Designing a minibinder for a DUF192 protein

The target is a DUF192 domain-containing protein from Chloroflexota.

Target sequence: MLRKIEISVNYQPLENPILAIYCDTFFCRLRGFMFRHEISHDEGLLLVQNRDSKADSSIHMLAVFMDLAIVWIDSNFSVVDVVLAKSWHPAYFPSHPARYTLEIHPDRISDFKVGDKVSFNEI

Starting binder sequence: NEFDFDEFLDLLESLSEFYSPKLVSSLKETIEYAESLLEIKEEERDGDEEDEEEIEDLRRFIEALYSAYDRARRALRRQ

Predicted complex (target, then binder):
């Protein structure tokens, strides 16, 4: 059974919840949303690393058939970068080291700003 | 929905059958990205079993990318 988490921002539940799959294996992180053509507004992947890193938390968009909002979060649970990642783009790197990479629907990008605190609540 | 790693690599190699104007350039740039990650992982490994498994999986991913790239380039030349 896949581990799922709910995302809270600045100690408040989101008005429309995001339910992310906890993705802590190399294959899960490498695959991401590859071969998907769409993503639900409440759907997400949380890519989990062992420590803050720019390289380890980087992503690729090869064979991802839709755009994604990407939120990078450091080991202090602070958002350090937010980008709109374009379908088929080779790679994106955070501007600061991150331990977590949240991949979500592009329309959810406005739910996050650099400096926000994020909480992961297992369900 | 659920792919094991071998099935994932098979899908990746079949990308050449999926015509996209970005396919060849995206594959080339993704190979470059993946090779730089492999170099980093190889420099930072400390011999633990998980590190070696990730390195091997990344090598297999790169091999599948090269296969897809070669196929896509051959398909483009026939046009």
């Amino acid at each position: 059974m896949l581990r799922k988490i709910e995302i809270s921002v600045n100690y408040q539940p989101l008005e429309n919840p995001i339910l992310a799959i906890y993705c802590d294996t190399f294959f899960c992180r490498l695959r991401g949303f590859m071969f998907r053509h769409e993503i639900s507004h409440d759907e997400g992947l949380l890519l989990v690393q062992n420590r803050d890193s720019k390289a380890d938390s980087s992503i690729h968009m090869l064979a991802v058939f839709m755009d994604l909002a990407i939120v990078w979060i450091d080991s202090n649970f602070s958002v350090v970068d937010v980008v709109l990642a374009k379908s088929w783009h080779p790679a994106y790197f955070p501007s600061h080291p991150a331990r977590y990479t949240l991949e979500i629907h592009p329309d959810r990008i406005s739910d996050f700003k650099v400096g926000d605190k994020v909480s992961f609540n297992e369900i | 929905n659920e792919f094991d790693f071998d099935e994932f690599l098979d899908l990746l190699e079949s990308l050449s059958e999926f015509y996209s104007p970005k396919l060849v350039s995206s594959l080339k740039e993704t190979i470059e990205y993946a090779e730089s990650l492999l170099e980093i992982k190889e420099e930072e490994r400390d011999g633990d079993e998980e590190d070696e498994e990730e390195i091997e999986d990344l090598r297999r991913f790169i091999e599948a990318l090269y296969s897809a790239y070669d196929r896509a380039r051959r398909a483009l030349r026939r046009q």

All structures and outcomes here are computed predictions, plausible but untested by experiment.

1. What happens when Phe5, in the binder's first helix, becomes Ile? The design ranks worse than the parent, meaning the best design so far, here the starting sequence. Both side chains rest against target Phe27, but a flat aromatic ring probably fits that partner better than a smaller, branched group does.

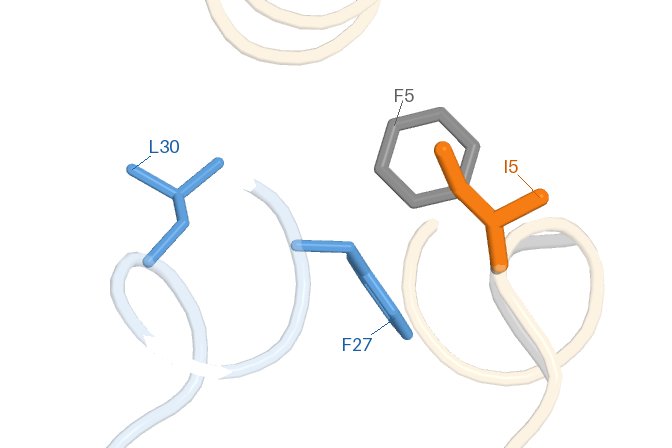
Phe5 to Ile is shown with the old side chain in gray, the new one in orange, and target Phe27 and Leu30 in blue. Here and below, any dashes link polar atoms that lie close in one sampled model; the description keeps to bonds found in a majority of the models.

2. What does Glu54 to Asp do in the binder's third helix? Predicted binding stays about the same, and the parent is kept. The shorter acid still touches target Phe26 but loses the salt bridge to target Arg29, which suggests that this bridge contributes little.

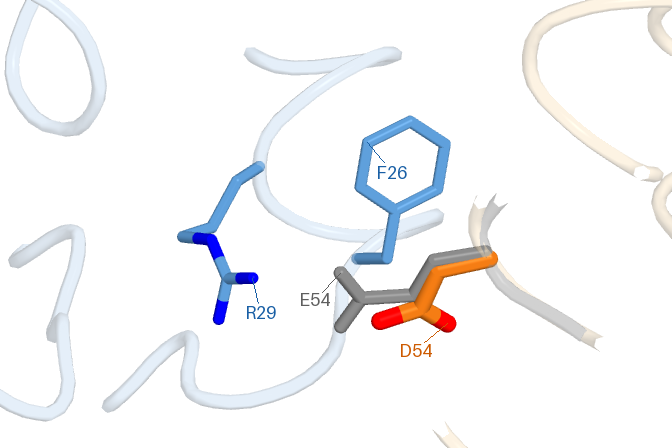
Glu54 to Asp is shown beside target Phe26 and Arg29.

3. How does Ser26 to Asn, in the binder's second helix, fare? It ranks about level with the parent and is not adopted. Asn stays against target Trp88 but lacks the serine's hydrogen bond to that residue's backbone, and binder Lys22 loses touch with Trp88. These losses have no evident net cost.

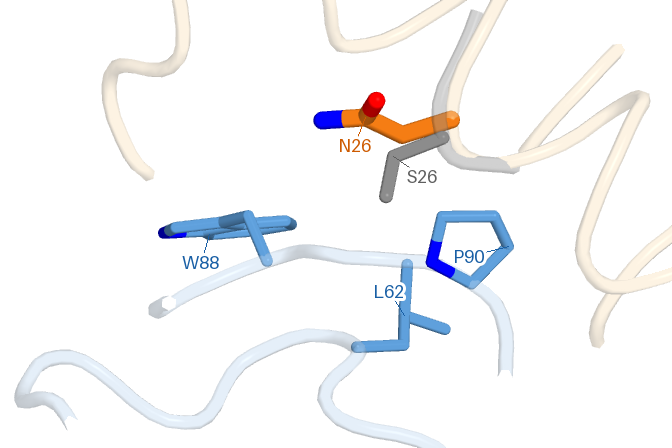
Ser26 to Asn appears with target Leu62, Trp88 and Pro90.

4. What if binder Glu54 becomes Ile? The rank is essentially unchanged, so the parent stays. Ile keeps the contact with target Phe26 but has no charge to pair with target Arg29. As with Asp, the salt bridge seems dispensable.

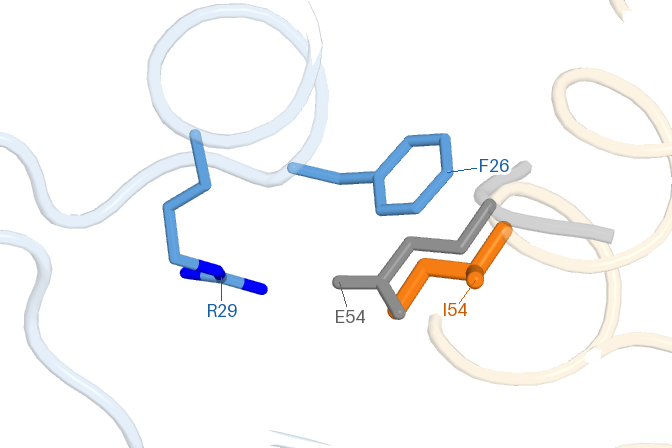
Glu54 to Ile is drawn next to target Phe26 and Arg29.

5. What is the effect of Phe8 to Tyr in the binder's first helix? This design is predicted to bind more weakly and is set aside. Either ring lies among target Phe27, Arg31, Met34 and Phe35, so the contacts alone do not explain the result. The added hydroxyl may be costly to bury in such a largely nonpolar patch.

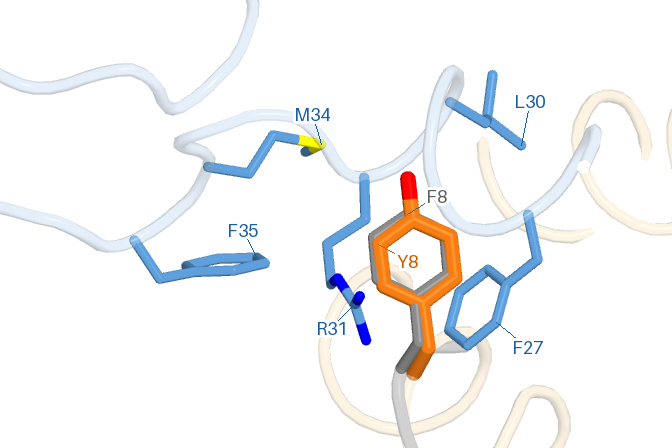
Phe8 to Tyr is seen among target Phe27, Leu30, Arg31, Met34 and Phe35.

6. What comes of Asp4 to Asn, in the binder's opening loop? It makes no appreciable difference to the rank and is not kept. Both residues only graze target Phe27, so removing the charge probably changes little at the interface.

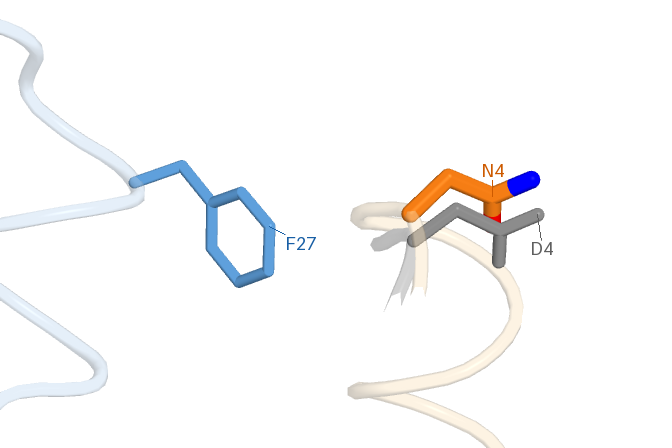
Asp4 to Asn is shown near target Phe27.

7. How does the design respond to Leu37 to Trp in its second helix? Predicted binding is much as before, and the parent stands. Leu touches target Ala55, while Trp also reaches target Phe26 and Leu30 and forms a hydrogen bond with target Asp56. Elsewhere, binder Lys22 parts from target Trp88. A wider spread of contacts does not necessarily bring a better rank.

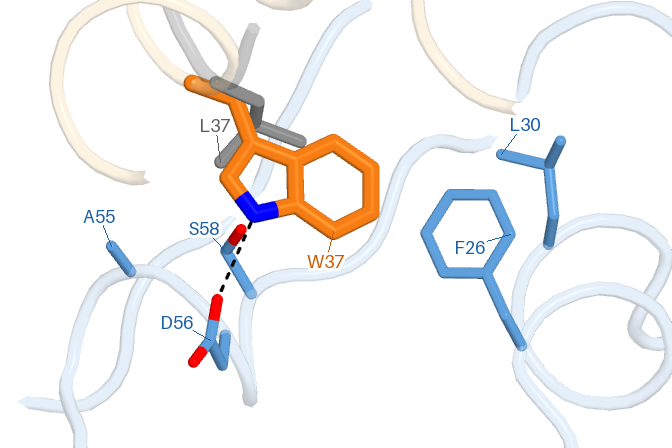
Leu37 to Trp appears with target Phe26, Leu30, Ala55, Asp56 and Ser58.

8. What happens when binder Phe8 becomes Trp? The result is inferior by the score, and Phe stays. Trp meets the same target residues, Phe27, Arg31, Met34 and Phe35. Taken with Tyr, this suggests a site suited to the size and nonpolar character of a plain phenyl ring.

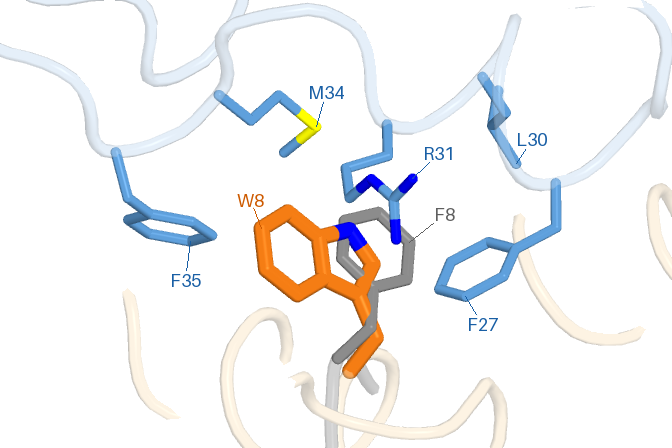
Phe8 to Trp is drawn among target Phe27, Leu30, Arg31, Met34 and Phe35.

9. What does Tyr33 to Glu do in the binder's second helix? The design ranks far worse and is discarded. Tyr hydrogen-bonds to target Ser58 and lies against it, as well as against target His60, Ala91 and Phe93. The Glu variant cannot be placed reliably on the target, so its contacts are unknown. A likely reading is that the ring is an anchor that a flexible acid cannot replace.

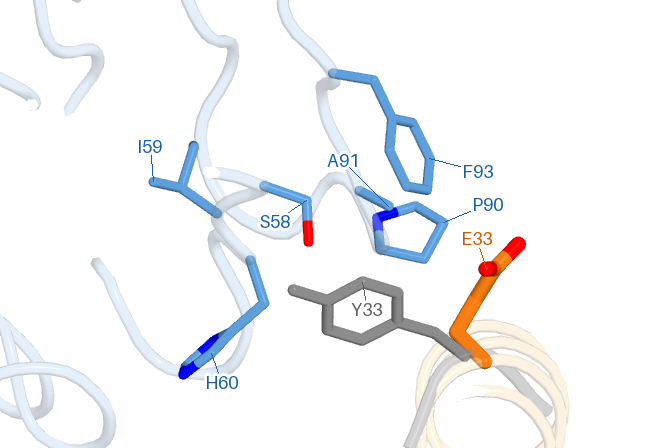
Tyr33 to Glu is shown with target residues including Ser58, His60, Ala91 and Phe93.

10. What if Leu12, in the binder's first helix, becomes Val? This design is predicted to bind more tightly and becomes the parent. Leu only brushes target Met34, Phe35 and Leu62, and Val only brushes the first two, so the contacts do not account for the gain. Possibly the smaller side chain lets its neighbours settle better.

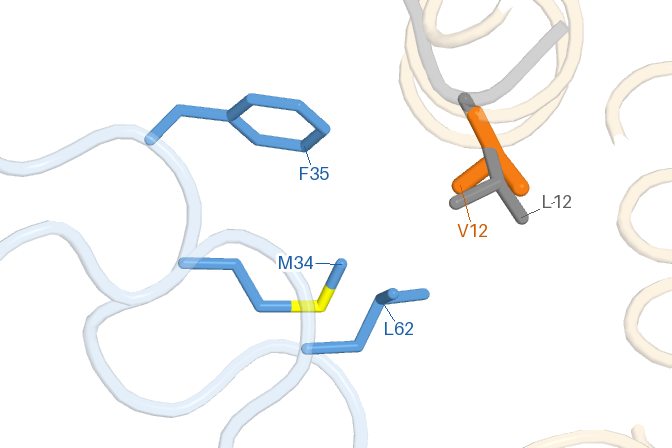
Leu12 to Val is seen near target Met34, Phe35 and Leu62.

11. How does Asn1 to Ser, at the binder's amino terminus, fare? It ranks about the same as the new parent and is not retained. Asn has only glancing contact with target Arg31 and Arg36, and Ser has no consistent partner, as expected of a loose chain end.

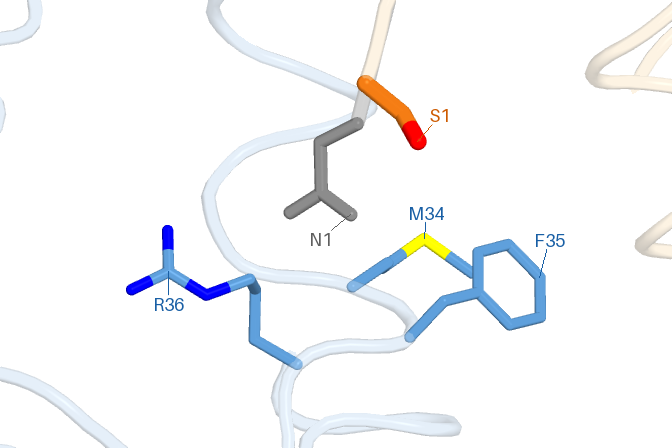
Asn1 to Ser appears with target Met34, Phe35 and Arg36.

12. What if binder Asn1 becomes Asp instead? Predicted binding hardly moves, leaving the parent in place. Despite its negative charge, Asp makes no lasting contact with the target arginines that Asn skims. Binder Ser26 also stops nestling against target Trp88, with no apparent penalty.

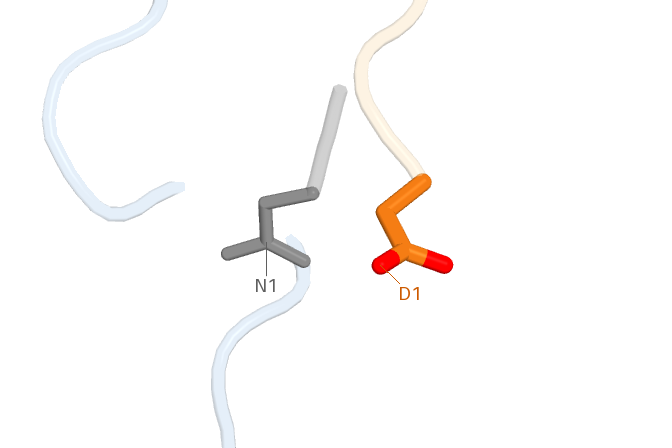
Asn1 to Asp is shown with the old binder laid onto the new pose and no target residue close enough to draw.

13. What is the effect of changing binder Phe8 to Asp? The mutation is predicted to destabilize the complex greatly and is rejected. In this parent, Phe contacts target Phe27, Leu30, Arg31, Met34 and Phe35. Asp keeps only Phe27 and Arg31, forming a salt bridge with the latter. The charge pair apparently cannot make up for the lost hydrophobic packing.

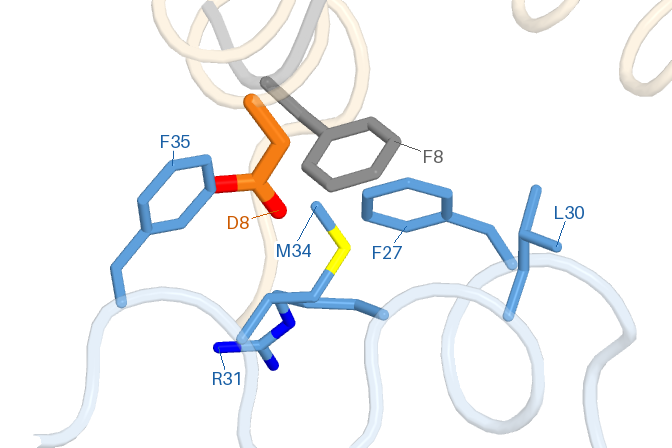
Phe8 to Asp is drawn with target Phe27, Leu30, Arg31, Met34 and Phe35.

14. What comes of Tyr66 to Glu in the binder's third helix? The design is on a par with the parent, which stays. Neither residue holds a contact with the target, though the interface shifts elsewhere. Binder Tyr33 gains a hydrogen bond to the backbone of target Ser58, and binder Lys41 trades its salt bridge with target Asp56 for contact with target Phe26. Binder Ser26 and Ile40 lose their packing against target Trp88 and Ala55, respectively.

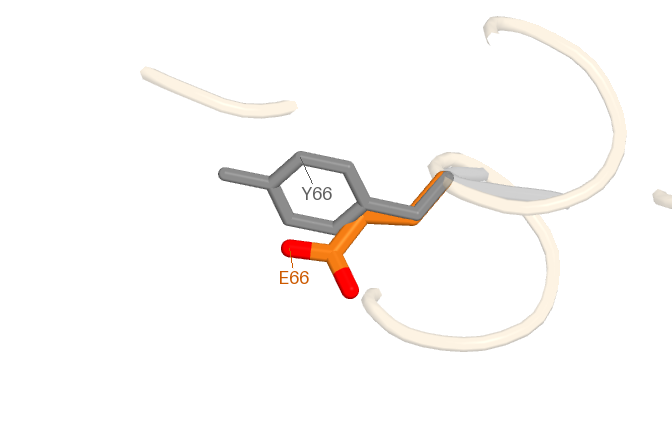
Tyr66 to Glu is shown with no target residue near enough to draw.

15. What does binder Glu54 to Asp do with Val12 present? The rank is again about unchanged, and Glu is kept. Asp retains target Phe26 and loses the bridge to target Arg29. Binder Lys41 makes the same trade as in the previous step, while binder Phe3 leaves target Phe27 and binder Leu37 leaves target Ala55. These contacts seem able to rearrange at little cost.

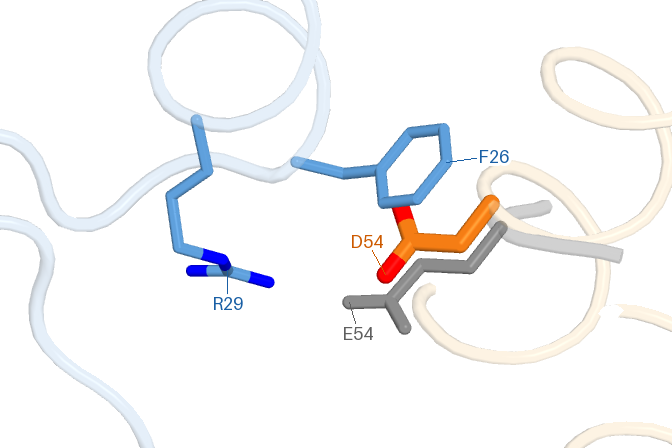
Glu54 to Asp is seen beside target Phe26 and Arg29.

16. What happens when binder Phe5 becomes His? The design is predicted to bind far more weakly and is dropped. His still touches target Phe27, so no lost contact explains the fall. Since Ile also ranks worse, the position probably needs a side chain that is both aromatic and hydrophobic.

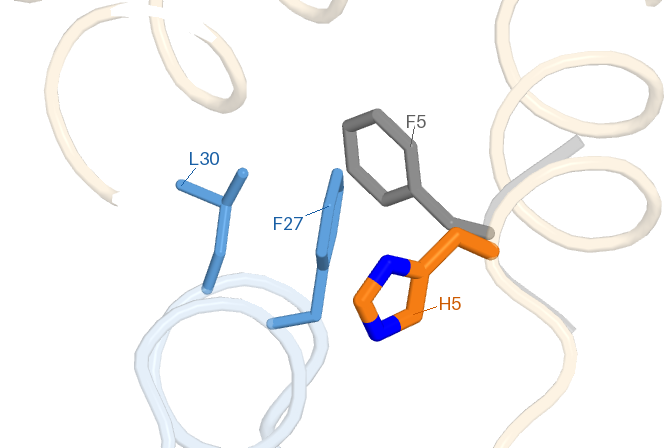
Phe5 to His appears next to target Phe27 and Leu30.

17. How does Glu29 to Gln, in the binder's second helix, fare? It is about equal by the score and is not carried forward. The two similarly shaped side chains both rest on target Pro90, a contact that appears not to depend on charge.

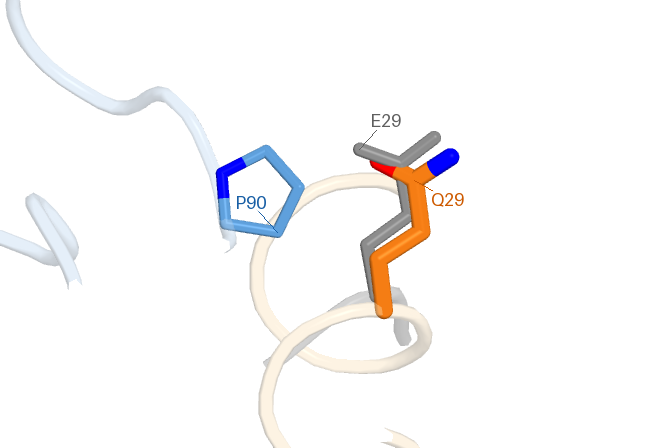
Glu29 to Gln is drawn beside target Pro90.

18. What does Leu11 to Arg do in the binder's first helix? It ranks worse, so Leu remains. Arg preserves the contact with target Phe35 but brings a positive charge close to target Arg31. Binder Phe8 loses its hold on target Phe27, Leu30 and Arg31, although binder Glu2 now reaches target Phe27, and binder Leu15 and Tyr19 reach target Phe65. Charge repulsion may shift the helix and partly unseat Phe8.

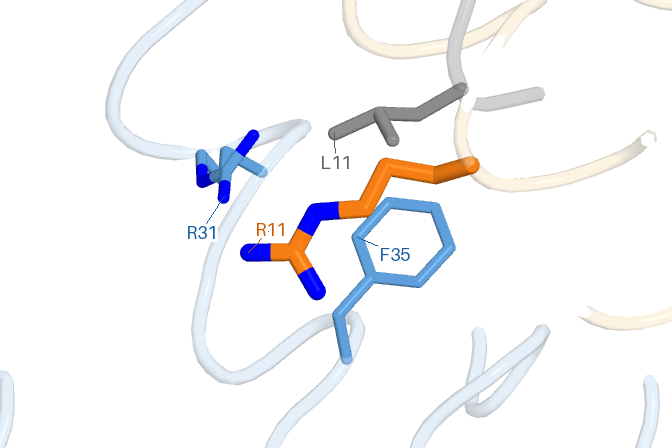
Leu11 to Arg is shown with target Arg31 and Phe35.

19. What if Thr30, in the binder's second helix, becomes His? The mutation is predicted to stabilize the complex and is carried forward. Thr touches only target Leu62, whereas His also reaches target Pro90 and hydrogen-bonds to the backbone of target Trp88. Binder Ser26 gives up its hydrogen bond and packing with Trp88, while binder Leu15 gains contact there. On target Leu62, binder Phe61 arrives and binder Leu27 departs. His may suit this loop because its ring can pack and hydrogen-bond at once, though the surrounding shifts could also contribute.

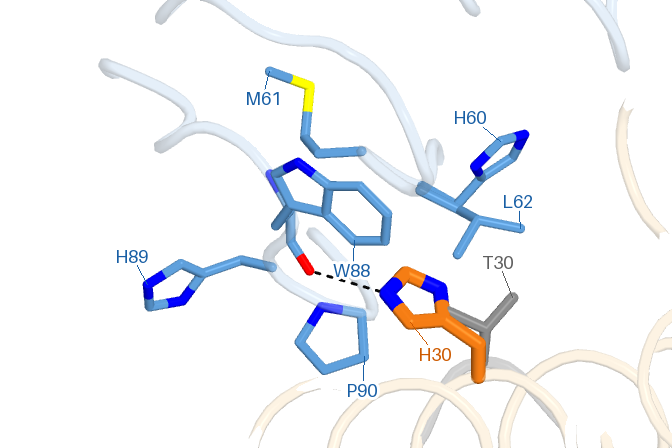
Thr30 to His appears with target residues including Leu62, Trp88 and Pro90.

The best design overall carries Leu12 to Val and Thr30 to His. It ranks better than the starting design, and its interface is predicted with confidence.

Final binder sequence: NEFDFDEFLDLVESLSEFYSPKLVSSLKEHIEYAESLLEIKEEERDGDEEDEEEIEDLRRFIEALYSAYDRARRALRRQ

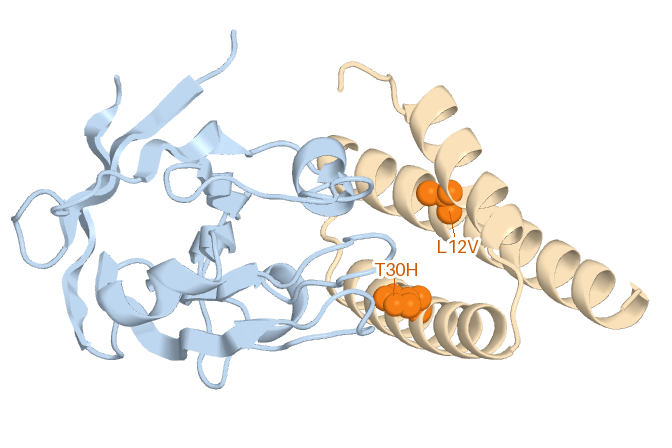
The whole final complex is shown with the target in pale blue, the binder in pale orange, and the changed side chains, Val12 and His30, as orange spheres.

Against this target, the predictions favor aromatic anchors at binder positions 5, 8 and 33. Phe5 lies on target Phe27 and outranks Ile and His. Phe8 covers target Phe27, Leu30, Arg31, Met34 and Phe35 and outranks Tyr, Trp and Asp. Tyr33 combines a hydrogen bond to target Ser58 with packing against target His60, Ala91 and Phe93. Alongside these, the predictions favor His at binder position 30, reaching the backbone of target Trp88, nonpolar Leu11 on target Phe35, and the smaller Val at position 12. Binder Leu15, Leu23, Leu58 and Phe61 supply further hydrophobic contacts in the model, but no step tests them.

The predictions argue against acids at binder positions 8 and 33, a polar ring or a small branched side chain at 5, a larger ring at 8, and a positive charge at 11, near target Arg31. They are largely indifferent to the mutations tried at binder positions 1, 4, 26, 29, 37, 54 and 66, even when a salt bridge is lost. Above all, they favor keeping well-fitted rings on the target's nonpolar patches.